Editing a minibinder against a bacterial 8-oxo-dGTP diphosphatase

This site on an 8-oxo-dGTP diphosphatase from the Terrabacteria group posed a problem of mixed chemistry. Its strands and loops placed aromatic rings, valines and a proline among positive charges and polar groups, so a binder had to cover greasy surface without stranding the polar atoms beside it.

Target sequence: MKKVSVVAAVIYNDKNEILITQRVDGQFNGLWEFPGGKIESNETHKEALIREIKEELNIDINIGDFITTVNYNYPTFELEMYVYKCFIFNGLINLNVHSSYKWISKTELNFIKWVPADIEIIDKLMNNW

Starting binder, 63 residues: QNEEEIEQEAEYFLELMSSREARYFSKKELREMAEELIEKVGKYSGERSRRLLAKLRRVFRNL

Structure prediction before any mutation:
Amino acid sequence: MKKVSVVAAVIYNDKNEILITQRVDGQFNGLWEFPGGKIESNETHKEALIREIKEELNIDINIGDFITTVNYNYPTFELEMYVYKCFIFNGLINLNVHSSYKWISKTELNFIKWVPADIEIIDKLMNNW
Amino acid sequence: QNEEEIEQEAEYFLELMSSREARYFSKKELREMAEELIEKVGKYSGERSRRLLAKLRRVFRNL
């Protein structure tokens, strides 16, 4: 079974809110996720995350603490997602691949319609916001 | 494996091809997956199977 390693960013702002982004197209259209993407050959996790966030959102981020690893099985591959706490240090959000974004508080987490793999992140965030 | 299960696999693959997750695979890997599904779905003559087969063949041609 092919294993695919990805990174995801939980980006906090000064109001202690986190950034979530809405998927377009495919089976997850309209569902919400933490932004990120595939780790390419010869990249560290931090390099992949900085690249993916710049590509998708046009912002520069600092990478903070590691949050968790999510393992999720799809019919054709196994997803291994490494999740990091992040902060914006430069730029304004400009969506290149997502239909929408919003900042949410901790109390809003359980009311969001998440991409299934991202649901595992929520339990970790509830315990260590 | 029955017709409904194969049709569900074909639907999953077509959804994959319309999503960012397709980028996780090489073109060779995607071609191989499409060829296998074309063979499996092509054994059936139901309307859903025929519709899925046409979509699979279109995707394969564009890979």

All structures and effects described here came from computation, not from experiment. Each step was compared with the reference, the best design up to that point, and edits always refer to binder residues.

The first step was F25E. Binder F25, in the loop after the second helix, lay against target K2 and F77. The modelled interaction got weaker, and the edit was dropped. The variant could not be placed reliably on the target. A carboxylate might have paired with K2, but it was probably a poor substitute for a ring beside F77.

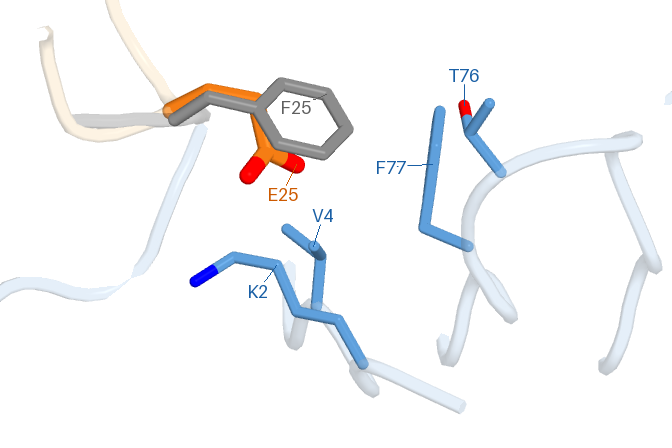
F25E overlaid on the reference pose near target K2, V4, T76 and F77, with the old side chain gray, the new one orange and target residues blue. Each close-up shows one of several predicted models, with close polar atoms joined by dashes; a bond that most other predictions lack is treated as absent in the text.

The second step combined L16M+Y24F. L16, in the first helix, only grazed target T76. Y24, in the second, rested on target V4, V6, K38 and F77 and hydrogen-bonded to K38 through its backbone. The pair was predicted to boost binding and became the reference. M16 reached F77, while F24 kept the tyrosine's contacts. Binder Y12 and R20 also gained hydrogen bonds to target Q27 and H98, respectively. Methionine's reach or the removal of a hydroxyl from a greasy patch could have helped, but the step did not separate them.

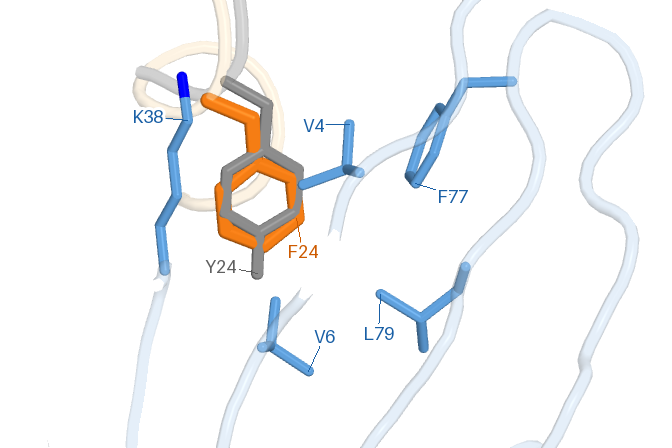
Y24F with target V4, V6, K38, F77 and L79.

Next came E21V, in the second helix, where the glutamate formed a salt bridge with target R23 and touched F28 and F77. The modelled interaction became much weaker, and E21 stayed. No dependable binding arrangement emerged. Valine could offer nonpolar contact but no charge, which suggested that pairing with the arginine mattered.

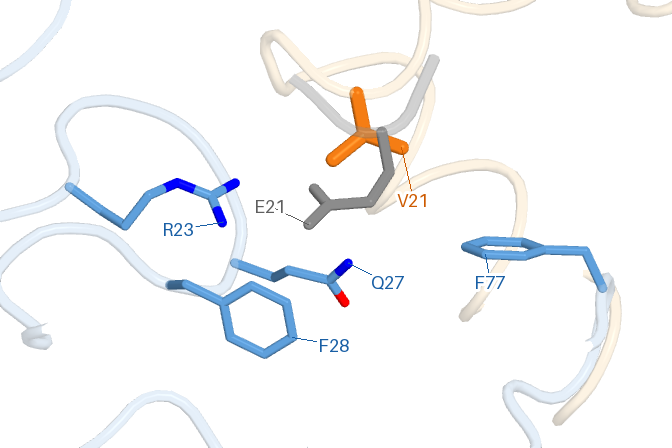
E21V overlaid on the reference pose near target R23, Q27, F28 and F77.

E21D shortened the same arginine-paired side chain by one carbon. This strengthened the modelled interaction and was carried forward. D21 kept the salt bridge and exchanged the aromatic contacts for a hydrogen bond to target Q27. Binder S19 also bonded to Q27, and binder Y12 reached target F28. Binder R20 lost its links to target E33 and H98, but also left the like-charged target R23. The shorter acid seemed to organize this polar region better.

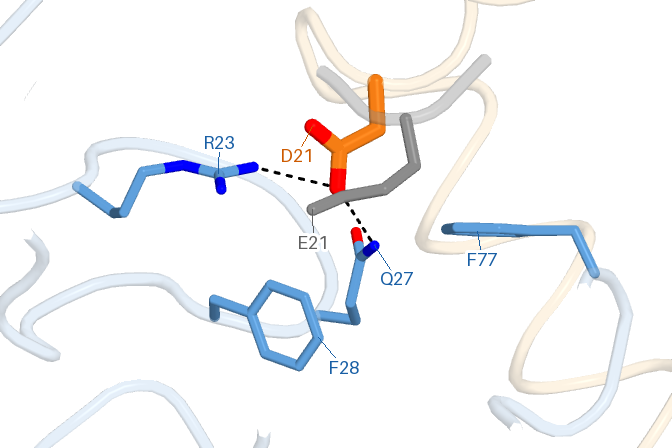
E21D with target R23, Q27, F28 and F77.

Y12K replaced a first-helix tyrosine that hydrogen-bonded to target Q27 and lay against Q27, F28, Y74, P75 and T76. It was predicted to diminish binding sharply and was discarded. The binder's position became uncertain, probably because a thin, charged lysine could not cover a surface lined with rings.

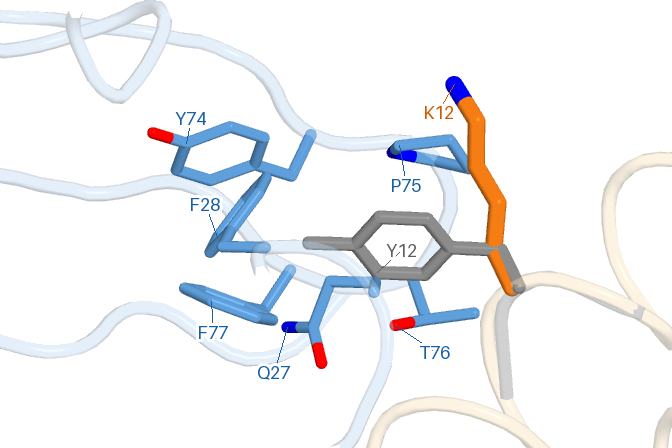
Y12K overlaid on the reference pose near target Q27, F28, Y74, P75, T76 and F77.

D21G removed the side chain that linked the second helix to target R23 and Q27. The modelled interaction got far weaker, so the aspartate remained. The variant had no trustworthy placement. Glycine could make neither side-chain bond, and its flexibility may also have loosened the helix.

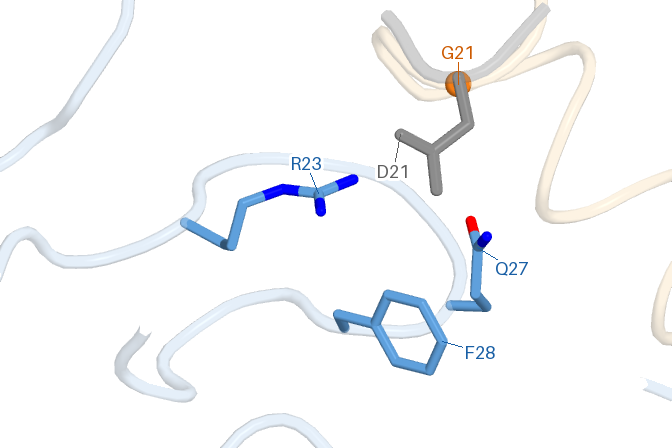
D21G overlaid on the reference pose near target R23, Q27 and F28.

Y12F took the hydroxyl off the ring that bonded to target Q27 and covered the patch from F28 to T76. The prediction was for stronger binding, and this design became the reference. F12 gave up the hydrogen bond but kept the other contacts and added target F77, while binder F25 lost touch with target V4. A fully nonpolar ring apparently fitted among these aromatics well enough to outweigh the lost bond.

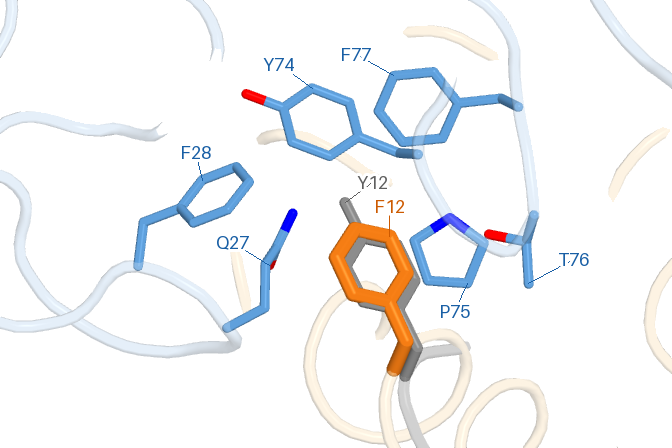
Y12F with target Q27, F28, Y74, P75, T76 and F77.

E9Q neutralized a first-helix glutamate that leaned on target P75. The modelled interaction was about the same, and the edit was not kept. Q9 held that contact and added a hydrogen bond to the proline's backbone. The bond may have been worth little because water could serve the same role.

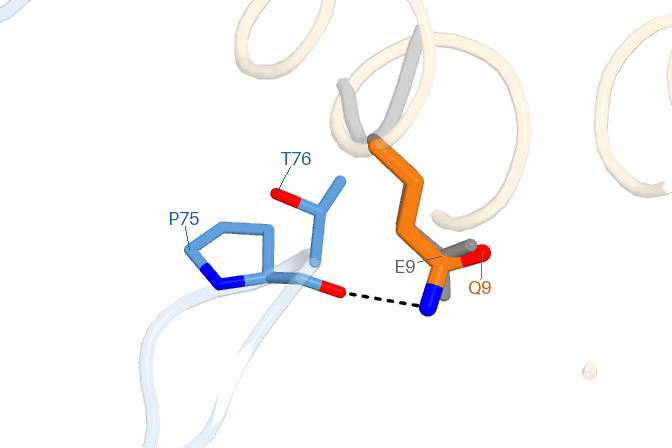
E9Q with target P75 and T76.

One position earlier, Q8E added a charge where the glutamine had no lasting contact with the target. Predicted binding hardly moved, and the reference stood. E8 also stayed clear of the target, which likely explained the indifference.

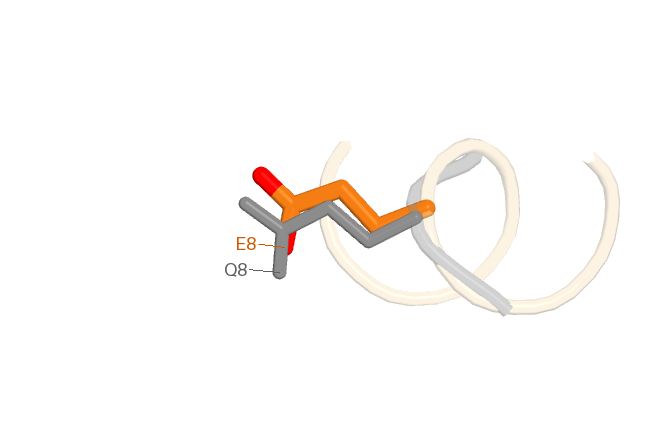
Q8E, with no target residue close enough to be drawn.

F12Y+F25Y added a hydroxyl to each of two rings. F12 sat among target Q27, F28 and Y74 through F77, and F25 lay against K2 and F77. Together the edits were predicted to diminish binding greatly, and neither was kept. Y25 retained its contacts and hydrogen-bonded to the side chain and backbone of target T76. However, Y12 lost F28, Y74 and F77, and binder M16 also left F77. The new bonds evidently did not make up for the lost packing. Tyrosine had already fared worse than phenylalanine at position 12, but the share due to F25Y remained unknown.

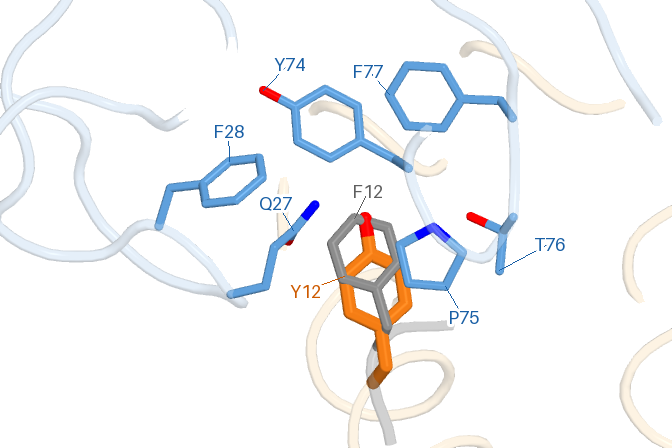
F12Y with target Q27, F28, Y74, P75, T76 and F77.

F25D put a short acid in place of the loop ring touching target K2 and F77. The modelled interaction weakened severely, and F25 was retained. As with glutamate, no reliable complex was found, suggesting that a nearby lysine was not enough to make this a place for negative charge.

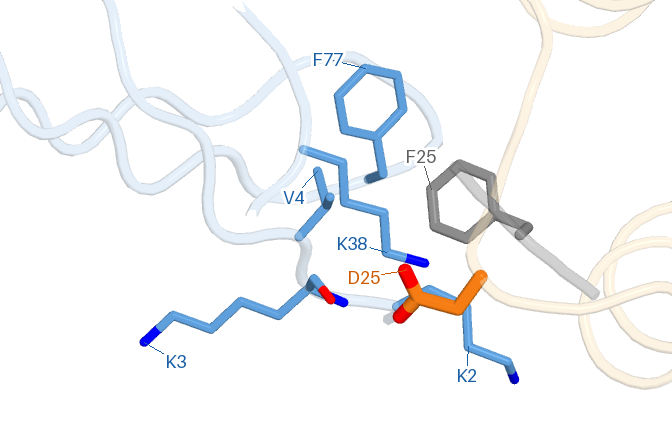
F25D overlaid on the reference pose near target K2, K3, V4, K38 and F77.

F12N exchanged the ring nestled among target F28, Y74 and F77 for a small amide. A large drop in binding was predicted, and the edit was set aside. N12 touched only target P75, and binder M16 and S19 lost their contacts with Q27. New salt bridges from binder R20 and R23 to target E56 did not compensate. Asparagine was probably too small and too polar to fill the space.

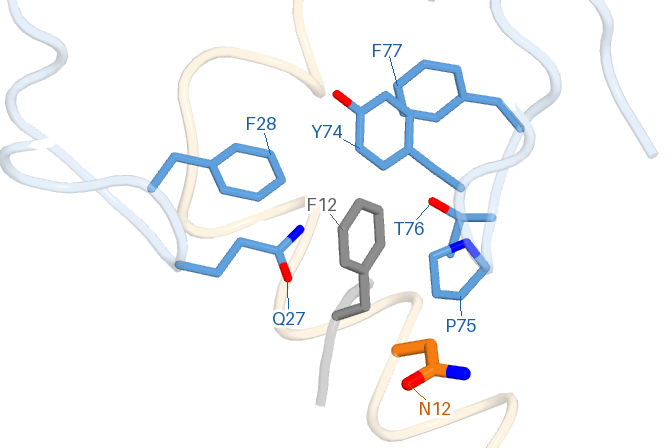
F12N with target Q27, F28, Y74, P75, T76 and F77.

S18G changed a serine at the end of the first helix that only brushed target D25 and G26. The modelled interaction stayed essentially level, so the serine was left in place. Glycine made the same marginal approach, implying that the side chain contributed little.

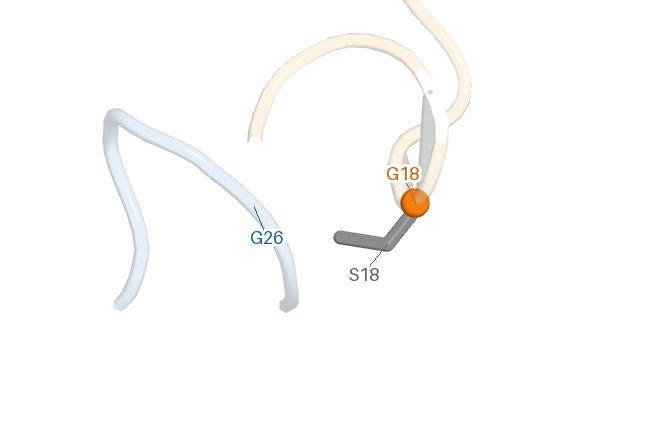
S18G with target G26.

F12N+M16L altered both the ring in the target's aromatic patch and the methionine against target Q27 and F77. The modelled interaction got weaker, and the reference was unchanged. N12 again touched only P75, while L16 met T76 and F77, and binder E15 and R20 gained hydrogen bonds to target Q27 and D25, respectively. The loss was milder than with F12N alone, so the missing ring was the likely cause. Leucine may have cushioned it in this altered interface, and the step gave no evidence that position 16 required methionine.

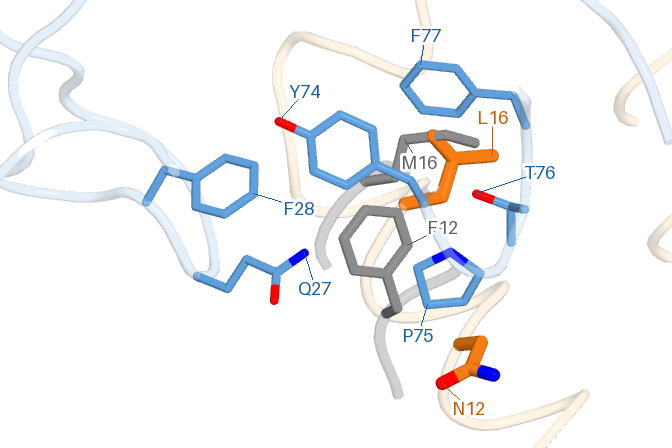
F12N+M16L with target Q27, F28, Y74, P75, T76 and F77.

R31K swapped one basic residue for another in the third helix, where the arginine had no persistent target contact. No real change in binding was predicted, and R31 stayed. The lysine made no such contact either, as expected of a position outside the interface.

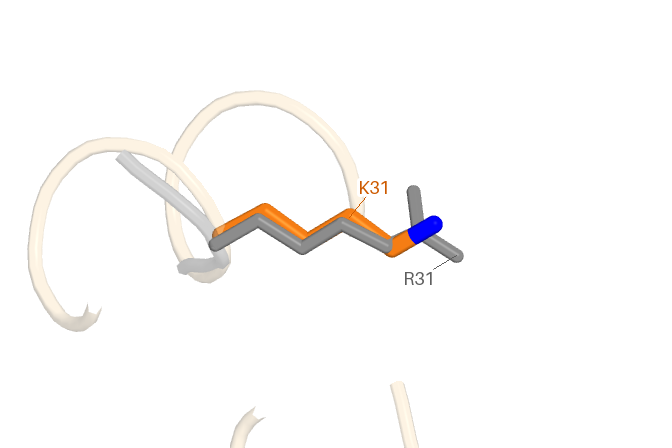
R31K, with no target residue close enough to be drawn.

R23Y replaced the binder's own R23, a second-helix residue that just skimmed target K38. This left the modelled interaction much as it was, and the edit was not adopted. The tyrosine was equally remote from K38, so its ring presumably found nothing useful to cover.

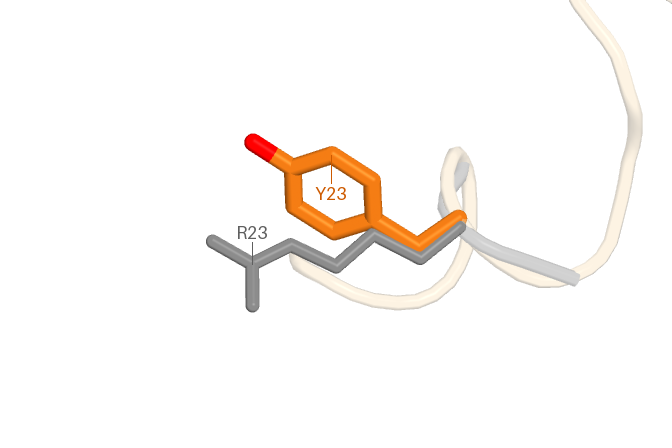
R23Y, with no target residue close enough to be drawn.

F25M tried a flexible nonpolar chain in place of the ring against target K2 and F77. It was predicted to diminish binding substantially and was rejected. M25 kept K2 but lost F77. Binder E29 took over the salt bridge to K2 from E32, and binder M33 lost its contact with that lysine. Hydrophobicity alone seemed insufficient here, since reaching F77 probably took a broad, rigid ring.

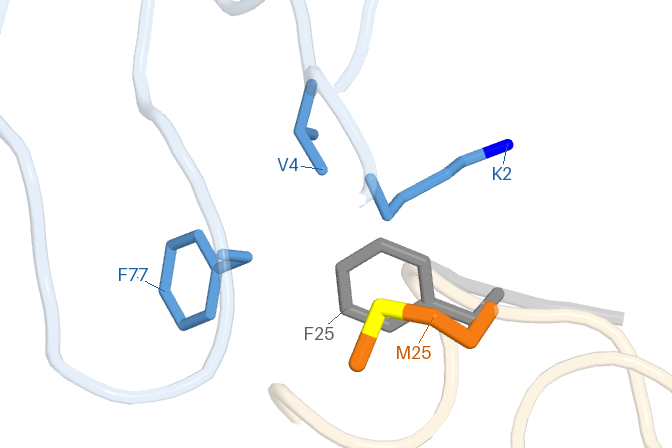
F25M with target K2, V4 and F77.

E15K reversed the charge of a first-helix residue lying along target G26 and Q27. Predicted binding was practically unaltered, and E15 remained. Lysine touched the same residues, suggesting that the contact relied on the carbon chain common to both side chains.

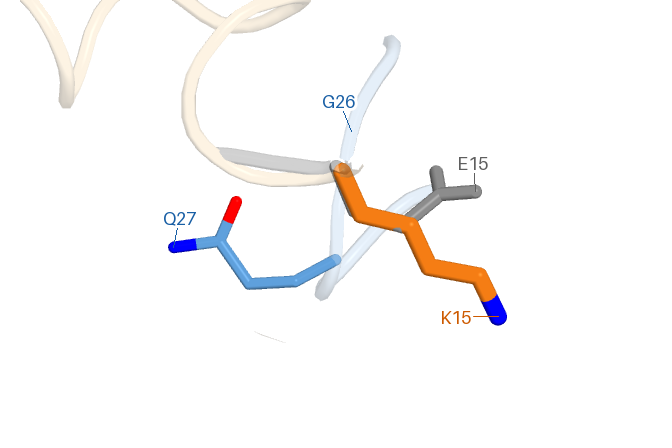
E15K with target G26 and Q27.

D21Y put a bulky aromatic in place of the aspartate bonded to target R23 and Q27. The modelled interaction became far weaker, and the edit was dropped. No credible placement was obtained. Like valine and glycine, tyrosine lacked a charge to pair with the arginine, and its size may have added crowding.

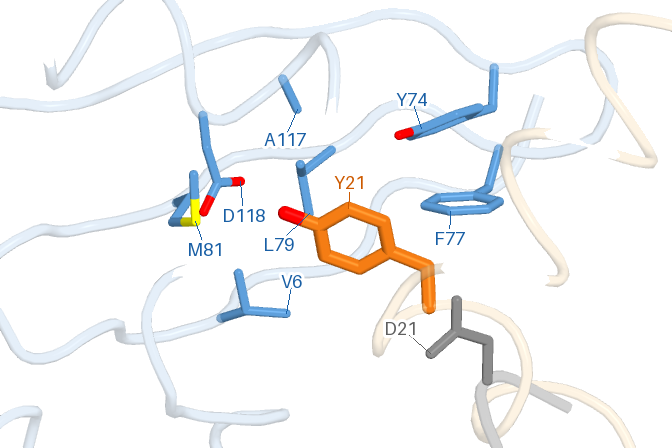
D21Y overlaid on the reference pose near target V6, Y74, F77, L79, M81, A117 and D118.

The best design overall was therefore the reference set at the seventh step, carrying Y12F+L16M+E21D+Y24F. It was predicted to bind far more strongly than the starting binder, and its interface was modelled with confidence.

Final binder: QNEEEIEQEAEFFLEMMSSRDARFFSKKELREMAEELIEKVGKYSGERSRRLLAKLRRVFRNL

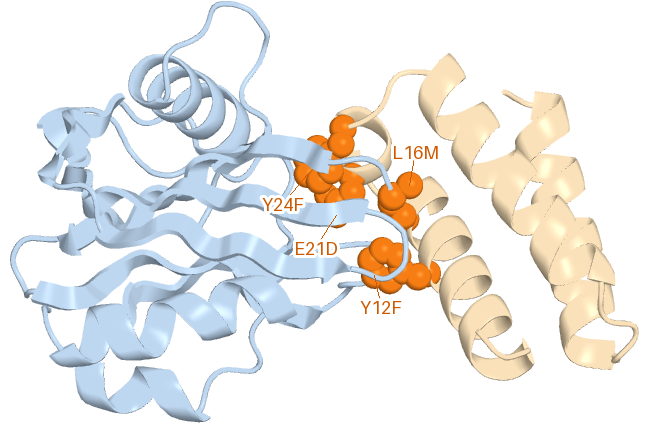
The final complex, with the target pale blue, the binder pale orange and side chains that differ from the start shown as orange spheres.

For this target, the predictions favored nonpolar side chains gathered around target F77, next to a well-placed acid. Binder position 12 did best with phenylalanine among target F28, Y74 and F77, ahead of tyrosine and far ahead of lysine or asparagine. Position 25 favored phenylalanine against target K2 and F77 over either acid or methionine. Position 21 called for a carboxylate facing target R23, preferably aspartate, which also bonded to Q27. Binder F24, over target V4, V6, K38 and F77, and M16, against Q27 and F77, completed the nonpolar core, although their benefit was seen only as a pair.

Binder positions 8, 9, 15, 18, 23 and 31 each tolerated the one substitution tried, with no predicted gain. The changes to avoid were removing the rings at 12 and 25, removing the charge at 21, and trading aromatic packing for peripheral hydrogen bonds or salt bridges.